The target is a lipocalin-like domain-containing protein from Phaeodactylibacter.

Target sequence: MTIGFDCKATAANISLLLLFVFASACEDSNSAASSMSGTDTVSEFLLHSNGLAITLLTDDAEDETYYFDSYTFNFSDSGTVSAANADRTVEGTYAVFRDDGRVELRMSFPNTANFAELNDDWYFISIDQGIIKFDDEGDRLWLERL

Starting antibody Fv, numbered sequentially along each chain: VH: EVQLVESGGGLVQPGGSLRLSCAASGFTISKYFMSWVRQAPGKGLEWVSVIDRDGDTNYADSVKGRFTISRHNSKNTLYLQMNSLRAEDTAVYYCARPFSSDGVWGQGTTVTVSS VL: DIVMTQSPSFLSASVGDRVTITCRASQGIGYRLAWYQQKPGKAPKLLIYAAIELQSGVPSRFSGSGSGTEFTLTISSLQPEDFATYYCQQLVPRSGPTFGQGTKLEIK

Folding the sequences together gives this model.
């Protein structure tokens, strides 16, 4: 089961066994990798082969999720992200990085079909049961693994 | 501070008309979905009408054709024009910002439809 | 129209009890569900948004769960101020945001 999503052995950042466990830790959020893994944990979550869906997006409390109801988001390890539905594919770029001690997701899409609403630096908050949650000054972005 | 204040409720005869107002403060009404929700005495909450940011509207079947939601952007005010009123329209009417993660409701205004 | 069915319609419980209220949607709505608490003579108060997001200022004994068609509001240890009527509301845009019929929670 992916509850607390096991550590994908990637905790294998630790060849020496000593302190950073890989391991195998599993919790409601980023548990296994909490000591080392902020950007790696976010990046690994986003690279899900079945894609992700936006399940919450707000702007000044306004729920804008419906702009993206039909889209599946696919993040690549080359720094591209695509959003596709039955009618179109919108291509953008992304980066996951640490700034001032916080892990952030930056996305950049062309302004078509409201995709500019996603163009921001999103602070990582948590991973809960297949949902990765981000915040930008009170605005919410949730992505759910499909 | 975000606030909604309803007014315009009262006693009206069956077949009559009434216009409710909802004054908004602390936010720009045209940037949000806005709705009317009603609650008959001793009953549950019933969705009445919604207006989206583009001005498109939707109505519950029970009021369709009789009620009209609208807004006046420079007054920052939402309206519900109620025509052909019936006894079953008797309720407290709430103004709300429905698709909003901060949960904004007015205090309600009472409409009584009675002979 | 998306029909929301709450269960139970009435619930009697004691202070300290764990209380569970369920809401079922007639079709899949994802996480587009809110839970409200309403006390007599007052407007509803938002407790949970997006099925699982607890609102600021709402006590942590409240929690929401579920997605798709089945949703649950849980109060982990009931307090005297929690005796109220609870409503779920689906929030699918363009479908008319319908409510469940409500659950009245009474002290026993």
């Amino acid at each position: 089961m992916t509850i607390g999503f096991d550590c994908k052995a990637t905790a294998a950042n630790i060849s020496l066994l000593l302190l950073f466990v890989f391991a195998s830790a599993c919790e409601d959020s980023n548990s296994a990798a909490s000591s080392m893994s902020g950007t790696d944990t976010v990046s690994e979550f986003l690279l899900h082969s079945n894609g992700l869906a936006i399940t919450l997006l707000t702007d000044d409390a306004e729920d804008e999720t419906y702009y993206f109801d039909s889209y599946t988001f696919n993040f690549s390890d080359s720094g591209t992200v695509s959003a596709a539905n039955a009618d179109r594919t919108v291509e953008g770029t992304y980066a996951v990085f640490r700034d001032d001690g916080r892990v952030e997701l930056r996305m950049s899409f062309p302004n078509t079909a409201n995709f500019a609403e996603l163009n921001d630096d999103w602070y990582f908050i948590s991973i809960d049961q297949g949902i990765i949650k981000f915040d930008d000054e009170g605005d919410r972005l949730w992505l759910e693994r499909l | 501070e975000v606030q909604l204040v309803e007014s315009g409720g009262g006693l009206v005869q069956p077949g009559g008309s009434l216009r409710l107002s909802c004054a908004a403060s602390g936010f720009t009404i045209s940037k949000y979905f806005m709705s009317w929700v009603r609650q008959a005495p001793g009953k549950g909450l019933e969705w009445v009408s919604v207006i989206d940011r583009d001005g498109d509207t939707n109505y519950a079947d029970s009021v369709k054709g009789r009620f009209t939601i609208s807004r006046h952007n420079s007054k920052n005010t939402l309206y519900l024009q109620m025509n052909s009123l019936r006894a079953e329209d008797t309720a407290v009417y709430y103004c709300a910002r429905p698709f909003s993660s901060d949960g904004v409701w007015g205090q309600g205004t009472t409409v009584t439809v009675s002979s | 129209d998306i029909v929301m069915t709450q269960s139970p319609s009435f619930l009697s419980a004691s202070v300290g009890d764990r209380v569970t209220i369920t809401c079922r949607a007639s079709q899949g709505i994802g996480y587009r569900l809110a839970w409200y608490q309403q006390k007599p003579g007052k407007a509803p108060k938002l407790l949970i948004y997006a099925a699982i997001e607890l609102q600021s200022g709402v006590p942590s004994r409240f929690s929401g769960s579920g997605s798709g068609t089945e949703f649950t509001l849980t109060i982990s240890s009931l307090q005297p101020e929690d005796f109220a009527t609870y409503y779920c509301q689906q929030l699918v845009p363009r479908s008319g945001p319908t409510f469940g019929q409500g659950t009245k929670l009474e002290i026993k």

All structures and binding outcomes described here are computed predictions, not measurements.

The first variant carries light-chain Ala50→Arg and Glu53→Asp, and its predicted binding is far weaker than that of the starting design, which remains the parent sequence. In CDR-L2, Ala50 rests against target Leu56 and Trp142, while Glu53 lies on Trp142 and forms a salt bridge with target Arg140. The variant cannot be placed reliably on the target. Arginine may crowd this surface and aspartate may fall short of its partner, but the two effects are not separated.

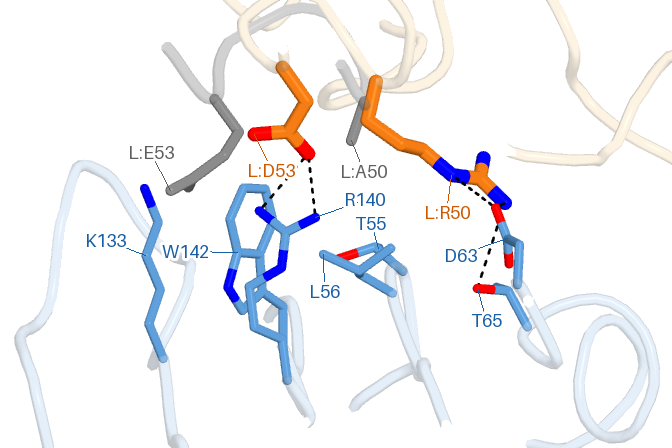
Light-chain Ala50→Arg and Glu53→Asp near target Leu56, Arg140 and Trp142, with old side chains in gray, new ones in orange and target residues in blue. Here and below, any dashes link polar atoms that lie close in one sampled model; the discussion ignores those that don't recur across predictions.

Heavy-chain Tyr32→Lys with Asp102→Ile seems to make little difference to predicted binding, and neither mutation is kept. Lys32 still touches target Glu62 but lacks the tyrosine's hydrogen bond to the target Asp60 backbone, and Ile102 preserves the contact with target Ala61. Heavy-chain Arg97 may compensate, as it gains a hydrogen bond to that same backbone and a salt bridge with Glu62.

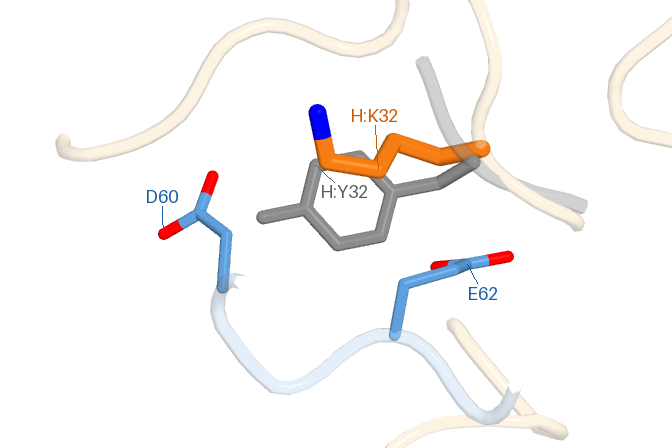
Heavy-chain Tyr32→Lys beside target Asp60 and Glu62.

Introducing heavy-chain Phe99→His and light-chain Tyr49→Asn into the parent sequence greatly loosens its modelled grip, and the pair is dropped. Both original residues engage target Asp63, Phe99 through a hydrogen bond between backbones and Tyr49 through packing and a hydrogen bond. No dependable binding mode emerges, suggesting that the surroundings of this loop residue are sensitive to change.

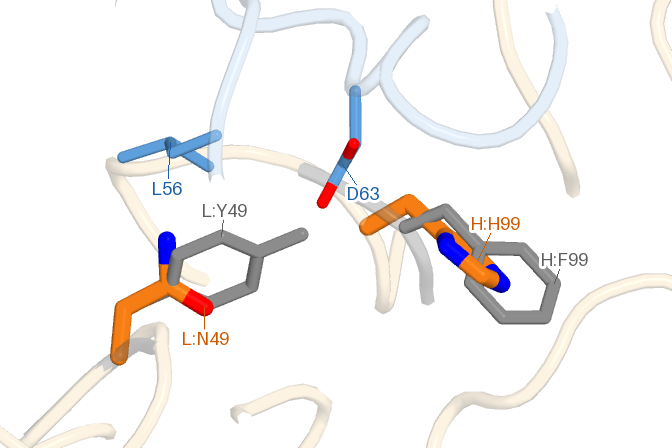
Heavy-chain Phe99→His and light-chain Tyr49→Asn, overlaid on the parent's pose, with target Leu56 and Asp63.

With heavy-chain Arg53→Lys, the parent sequence is predicted to be outperformed as a binder. This CDR-H2 lysine retains the packing and salt bridge with target Glu62 and the hydrogen bond to target Tyr67, but gives up the salt bridge to target Glu64. Heavy-chain Ser100 meanwhile comes into contact with target Ala61, so the smaller cationic group may let the loops settle more favorably. The variant becomes the parent sequence.

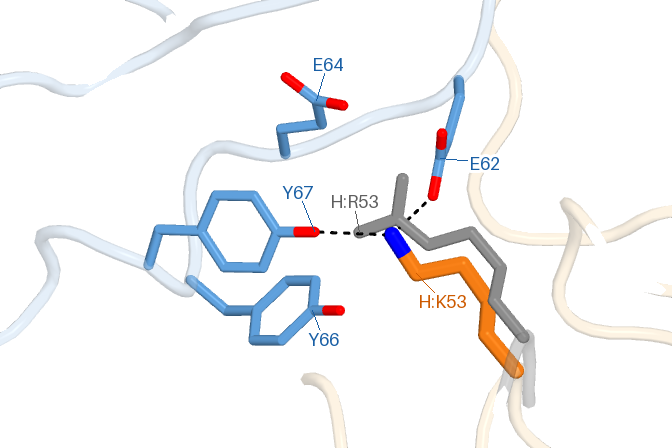
Heavy-chain Arg53→Lys among target Glu62, Glu64, Tyr66 and Tyr67.

For the heavy-chain Asp102→Leu variant, computed binding is much weaker than that of the parent sequence, and aspartate stays. This CDR-H3 position borders target Ala61, and with leucine the complex is no longer well defined. Because isoleucine is tolerated alongside heavy-chain Lys32, loss of charge alone is an unlikely cause. Side-chain shape or the different sequence background may matter.

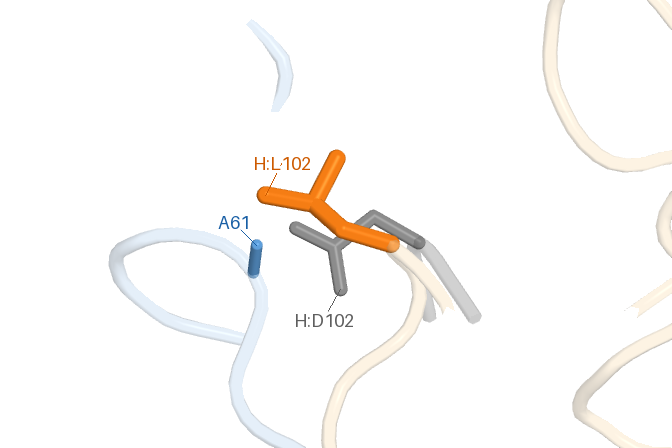
Heavy-chain Asp102→Leu next to target Ala61.

Light-chain Tyr49→Asn, now on its own, appears to hurt predicted binding severely and is discarded. The framework tyrosine lies against target Leu56 and Asp63 and hydrogen-bonds to the latter, whereas the variant has no reliable placement. Asparagine can form hydrogen bonds, but probably lacks the ring's reach and packing surface.

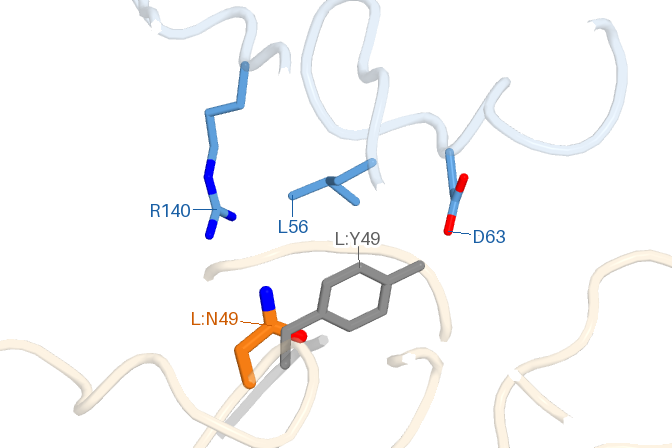
Light-chain Tyr49→Asn with target Leu56, Asp63 and Arg140.

Placing heavy-chain Phe99→Lys in the parent sequence sharply weakens its predicted hold, so phenylalanine is retained. The original CDR-H3 contact is a main-chain hydrogen bond with target Asp63, which lysine could also make, yet the variant finds no convincing binding mode. The contacts do not explain this, although the ring may support the loop's shape.

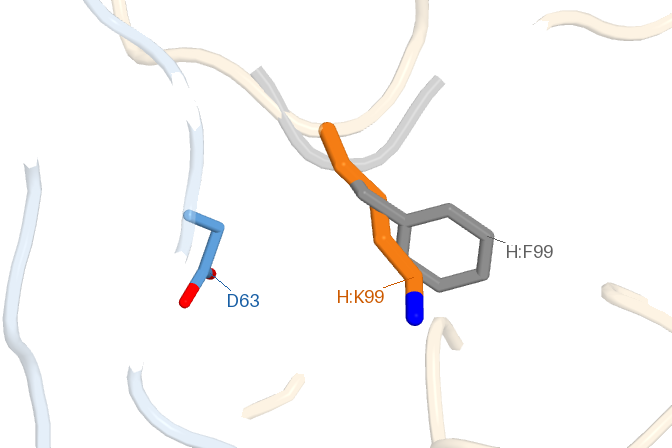
Heavy-chain Phe99→Lys, overlaid on the parent's pose, with target Asp63.

If heavy-chain Tyr32→Phe is made, the parent sequence is expected to remain the better binder, and it stands unchanged. The CDR-H1 ring still meets target Glu62, but the hydrogen bond to the target Asp60 backbone disappears with the hydroxyl. Heavy-chain Ser100 also loses contact with target Ala61. Unlike the Lys32 variant, this one gains nothing in exchange, which may account for the decline.

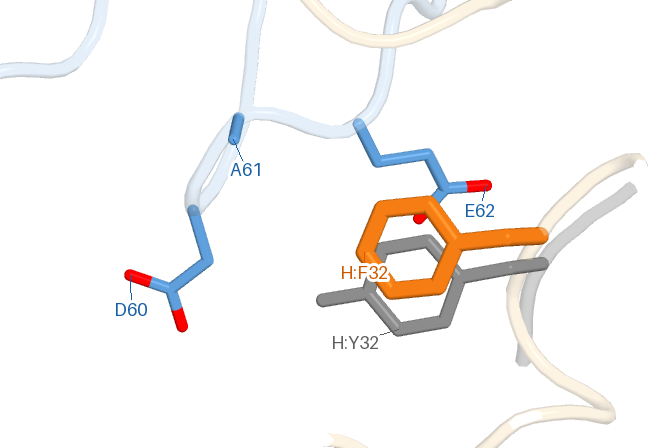
Heavy-chain Tyr32→Phe beside target Asp60, Ala61 and Glu62.

The light-chain Tyr49→Lys variant is predicted to bind far more weakly than the parent sequence and is set aside. The tyrosine's contacts with target Leu56 and Asp63 give way to an uncertain complex. Although lysine could pair with the aspartate, this result and that for asparagine suggest that neither charge nor polarity replaces the phenol ring.

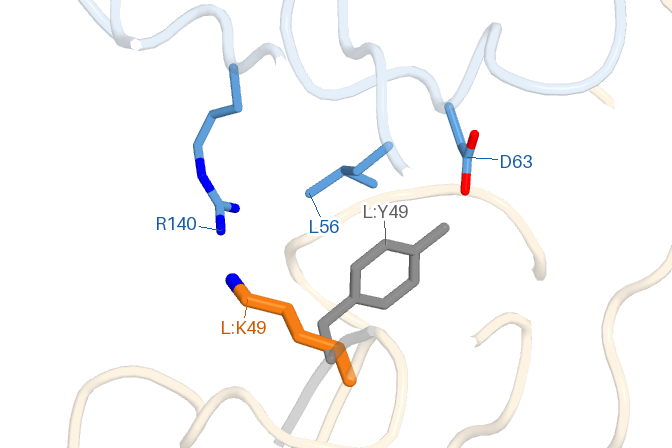
Light-chain Tyr49→Lys with target Leu56, Asp63 and Arg140.

Heavy-chain Phe99→Leu with Ser100→Ile seems to do heavy damage to modelled binding, and neither is carried forward. In the parent, these neighbors respectively bond to the target Asp63 backbone and touch target Ala61. The variant yields no trustworthy arrangement, perhaps because CDR-H3 is distorted. Either mutation could be responsible, though every variant so far that lacks Phe99 fares poorly.

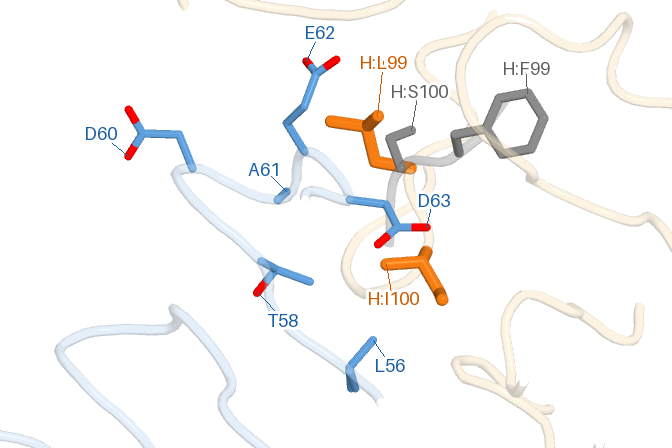
Heavy-chain Phe99→Leu and Ser100→Ile near target Leu56, Thr58 and Asp60 through Asp63.

Adding heavy-chain Ser101→Thr and light-chain Gly30→Arg tightens the predicted grip, and both enter the parent sequence. Thr101 keeps the backbone pairing with target Ala61 and adds packing and a further hydrogen bond to that residue's backbone. In CDR-L1, where glycine makes no steady contact, Arg30 hydrogen-bonds to target Thr55 and the backbone of target Ile54.

Other heavy-chain contacts shift as well. Arg97 takes over the salt bridge with target Glu62 from Lys53, which leaves that residue and leans on target Tyr67. Phe99 gains packing against target Asp63, and Tyr32 loses its bond to target Asp60. Both mutations plausibly contribute, but neither is tested alone.

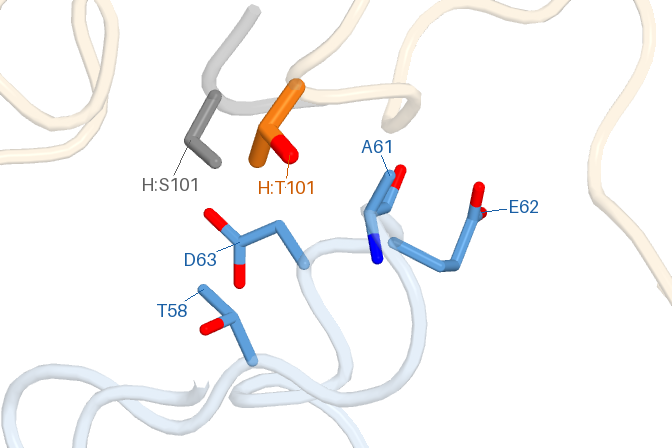
Heavy-chain Ser101→Thr with target Thr58, Ala61, Glu62 and Asp63.

With heavy-chain Phe33→Trp, the parent sequence is roughly matched in predicted binding, and phenylalanine stays. Either CDR-H1 ring sits against target Tyr66, and tryptophan adds a hydrogen bond to it. The new bond brings no evident advantage, possibly because it only replaces one with water.

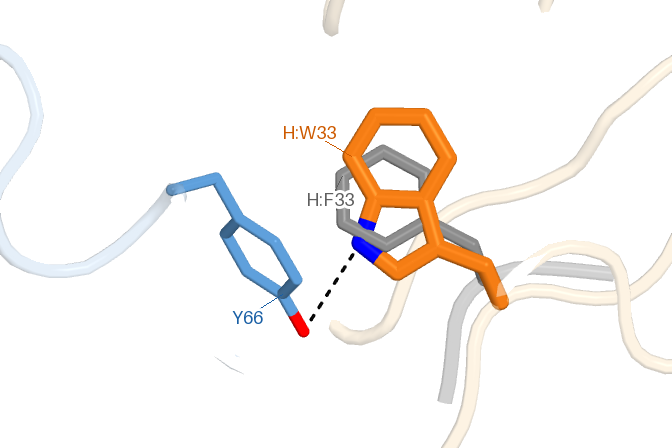
Heavy-chain Phe33→Trp beside target Tyr66.

In the light-chain Arg32→Lys variant, computed binding is stronger than that of the parent sequence, and the mutation is adopted. Both residues form a salt bridge from CDR-L1 to target Asp69. Lysine may fit this site more easily, but the contacts themselves do not explain the gain.

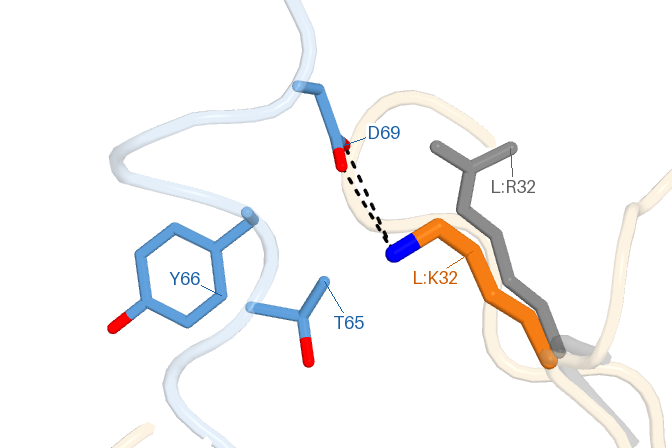
Light-chain Arg32→Lys near target Thr65, Tyr66 and Asp69.

Heavy-chain Thr101→Ser with light-chain Lys32→Tyr appears to impair predicted binding greatly, and the parent sequence is kept. The variant has no well-defined position on the target. Serine lacks the methyl group that may help threonine fit against target Ala61, and tyrosine cannot form a salt bridge with target Asp69. Since earlier designs accommodate serine, the tyrosine is the likelier cause, although its effect is not isolated.

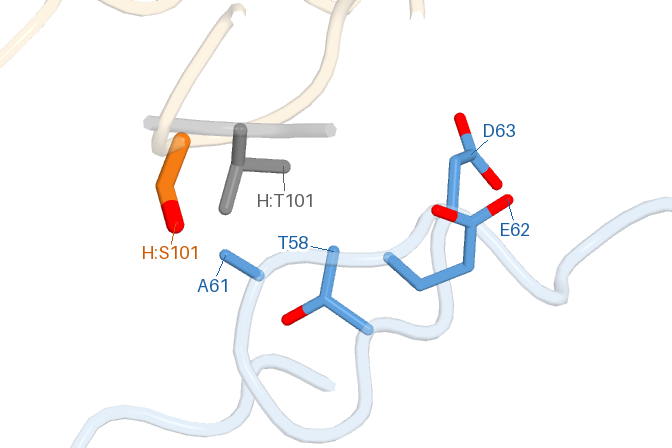
Heavy-chain Thr101→Ser with target Thr58, Ala61, Glu62 and Asp63.

The best design overall combines heavy-chain Arg53→Lys and Ser101→Thr with light-chain Gly30→Arg and Arg32→Lys. Its interface is modelled with confidence, and it is predicted to bind far better than the starting design.

Final sequence: VH: EVQLVESGGGLVQPGGSLRLSCAASGFTISKYFMSWVRQAPGKGLEWVSVIDKDGDTNYADSVKGRFTISRHNSKNTLYLQMNSLRAEDTAVYYCARPFSTDGVWGQGTTVTVSS VL: DIVMTQSPSFLSASVGDRVTITCRASQGIRYKLAWYQQKPGKAPKLLIYAAIELQSGVPSRFSGSGSGTEFTLTISSLQPEDFATYYCQQLVPRSGPTFGQGTKLEIK

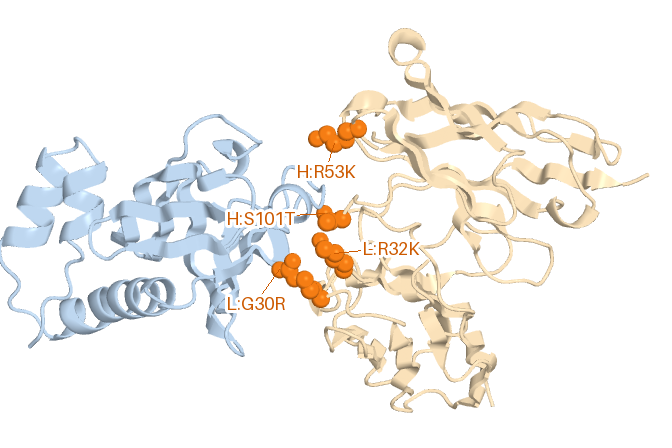
The final complex, with the target in pale blue, the binder in pale orange and side chains that differ from the start as orange spheres.

The predictions favor a binder that holds the target's acidic Asp60–Asp63 loop through CDR-H3 backbone hydrogen bonds, with heavy-chain Phe99 against target Asp63 and a small hydroxyl residue, threonine in the best design, at heavy-chain position 101 against target Ala61. They also favor positive charges nearby. Heavy-chain Arg97 pairs with target Glu62, and light-chain Arg30 and Lys32 both pair with target Asp69 in the final complex. Lysine is preferred to arginine at light-chain position 32 and at heavy-chain position 53, which bonds to target Tyr67. Either phenylalanine or tryptophan at heavy-chain position 33 suits target Tyr66.

On the target's strands, the favored design covers Leu56, Ile131 and Trp142 with light-chain Tyr31, Ala50 and Ile52, while light-chain Glu53 pairs with target Arg140. The predictions argue against enlarging light-chain Ala50 while shortening Glu53, replacing heavy-chain Phe99, or removing only the hydroxyl of heavy-chain Tyr32, and probably against losing the charge at light-chain position 32. They also disfavor asparagine or lysine in place of light-chain Tyr49 and leucine in place of heavy-chain Asp102, even though neither position makes a steady target contact in the final complex.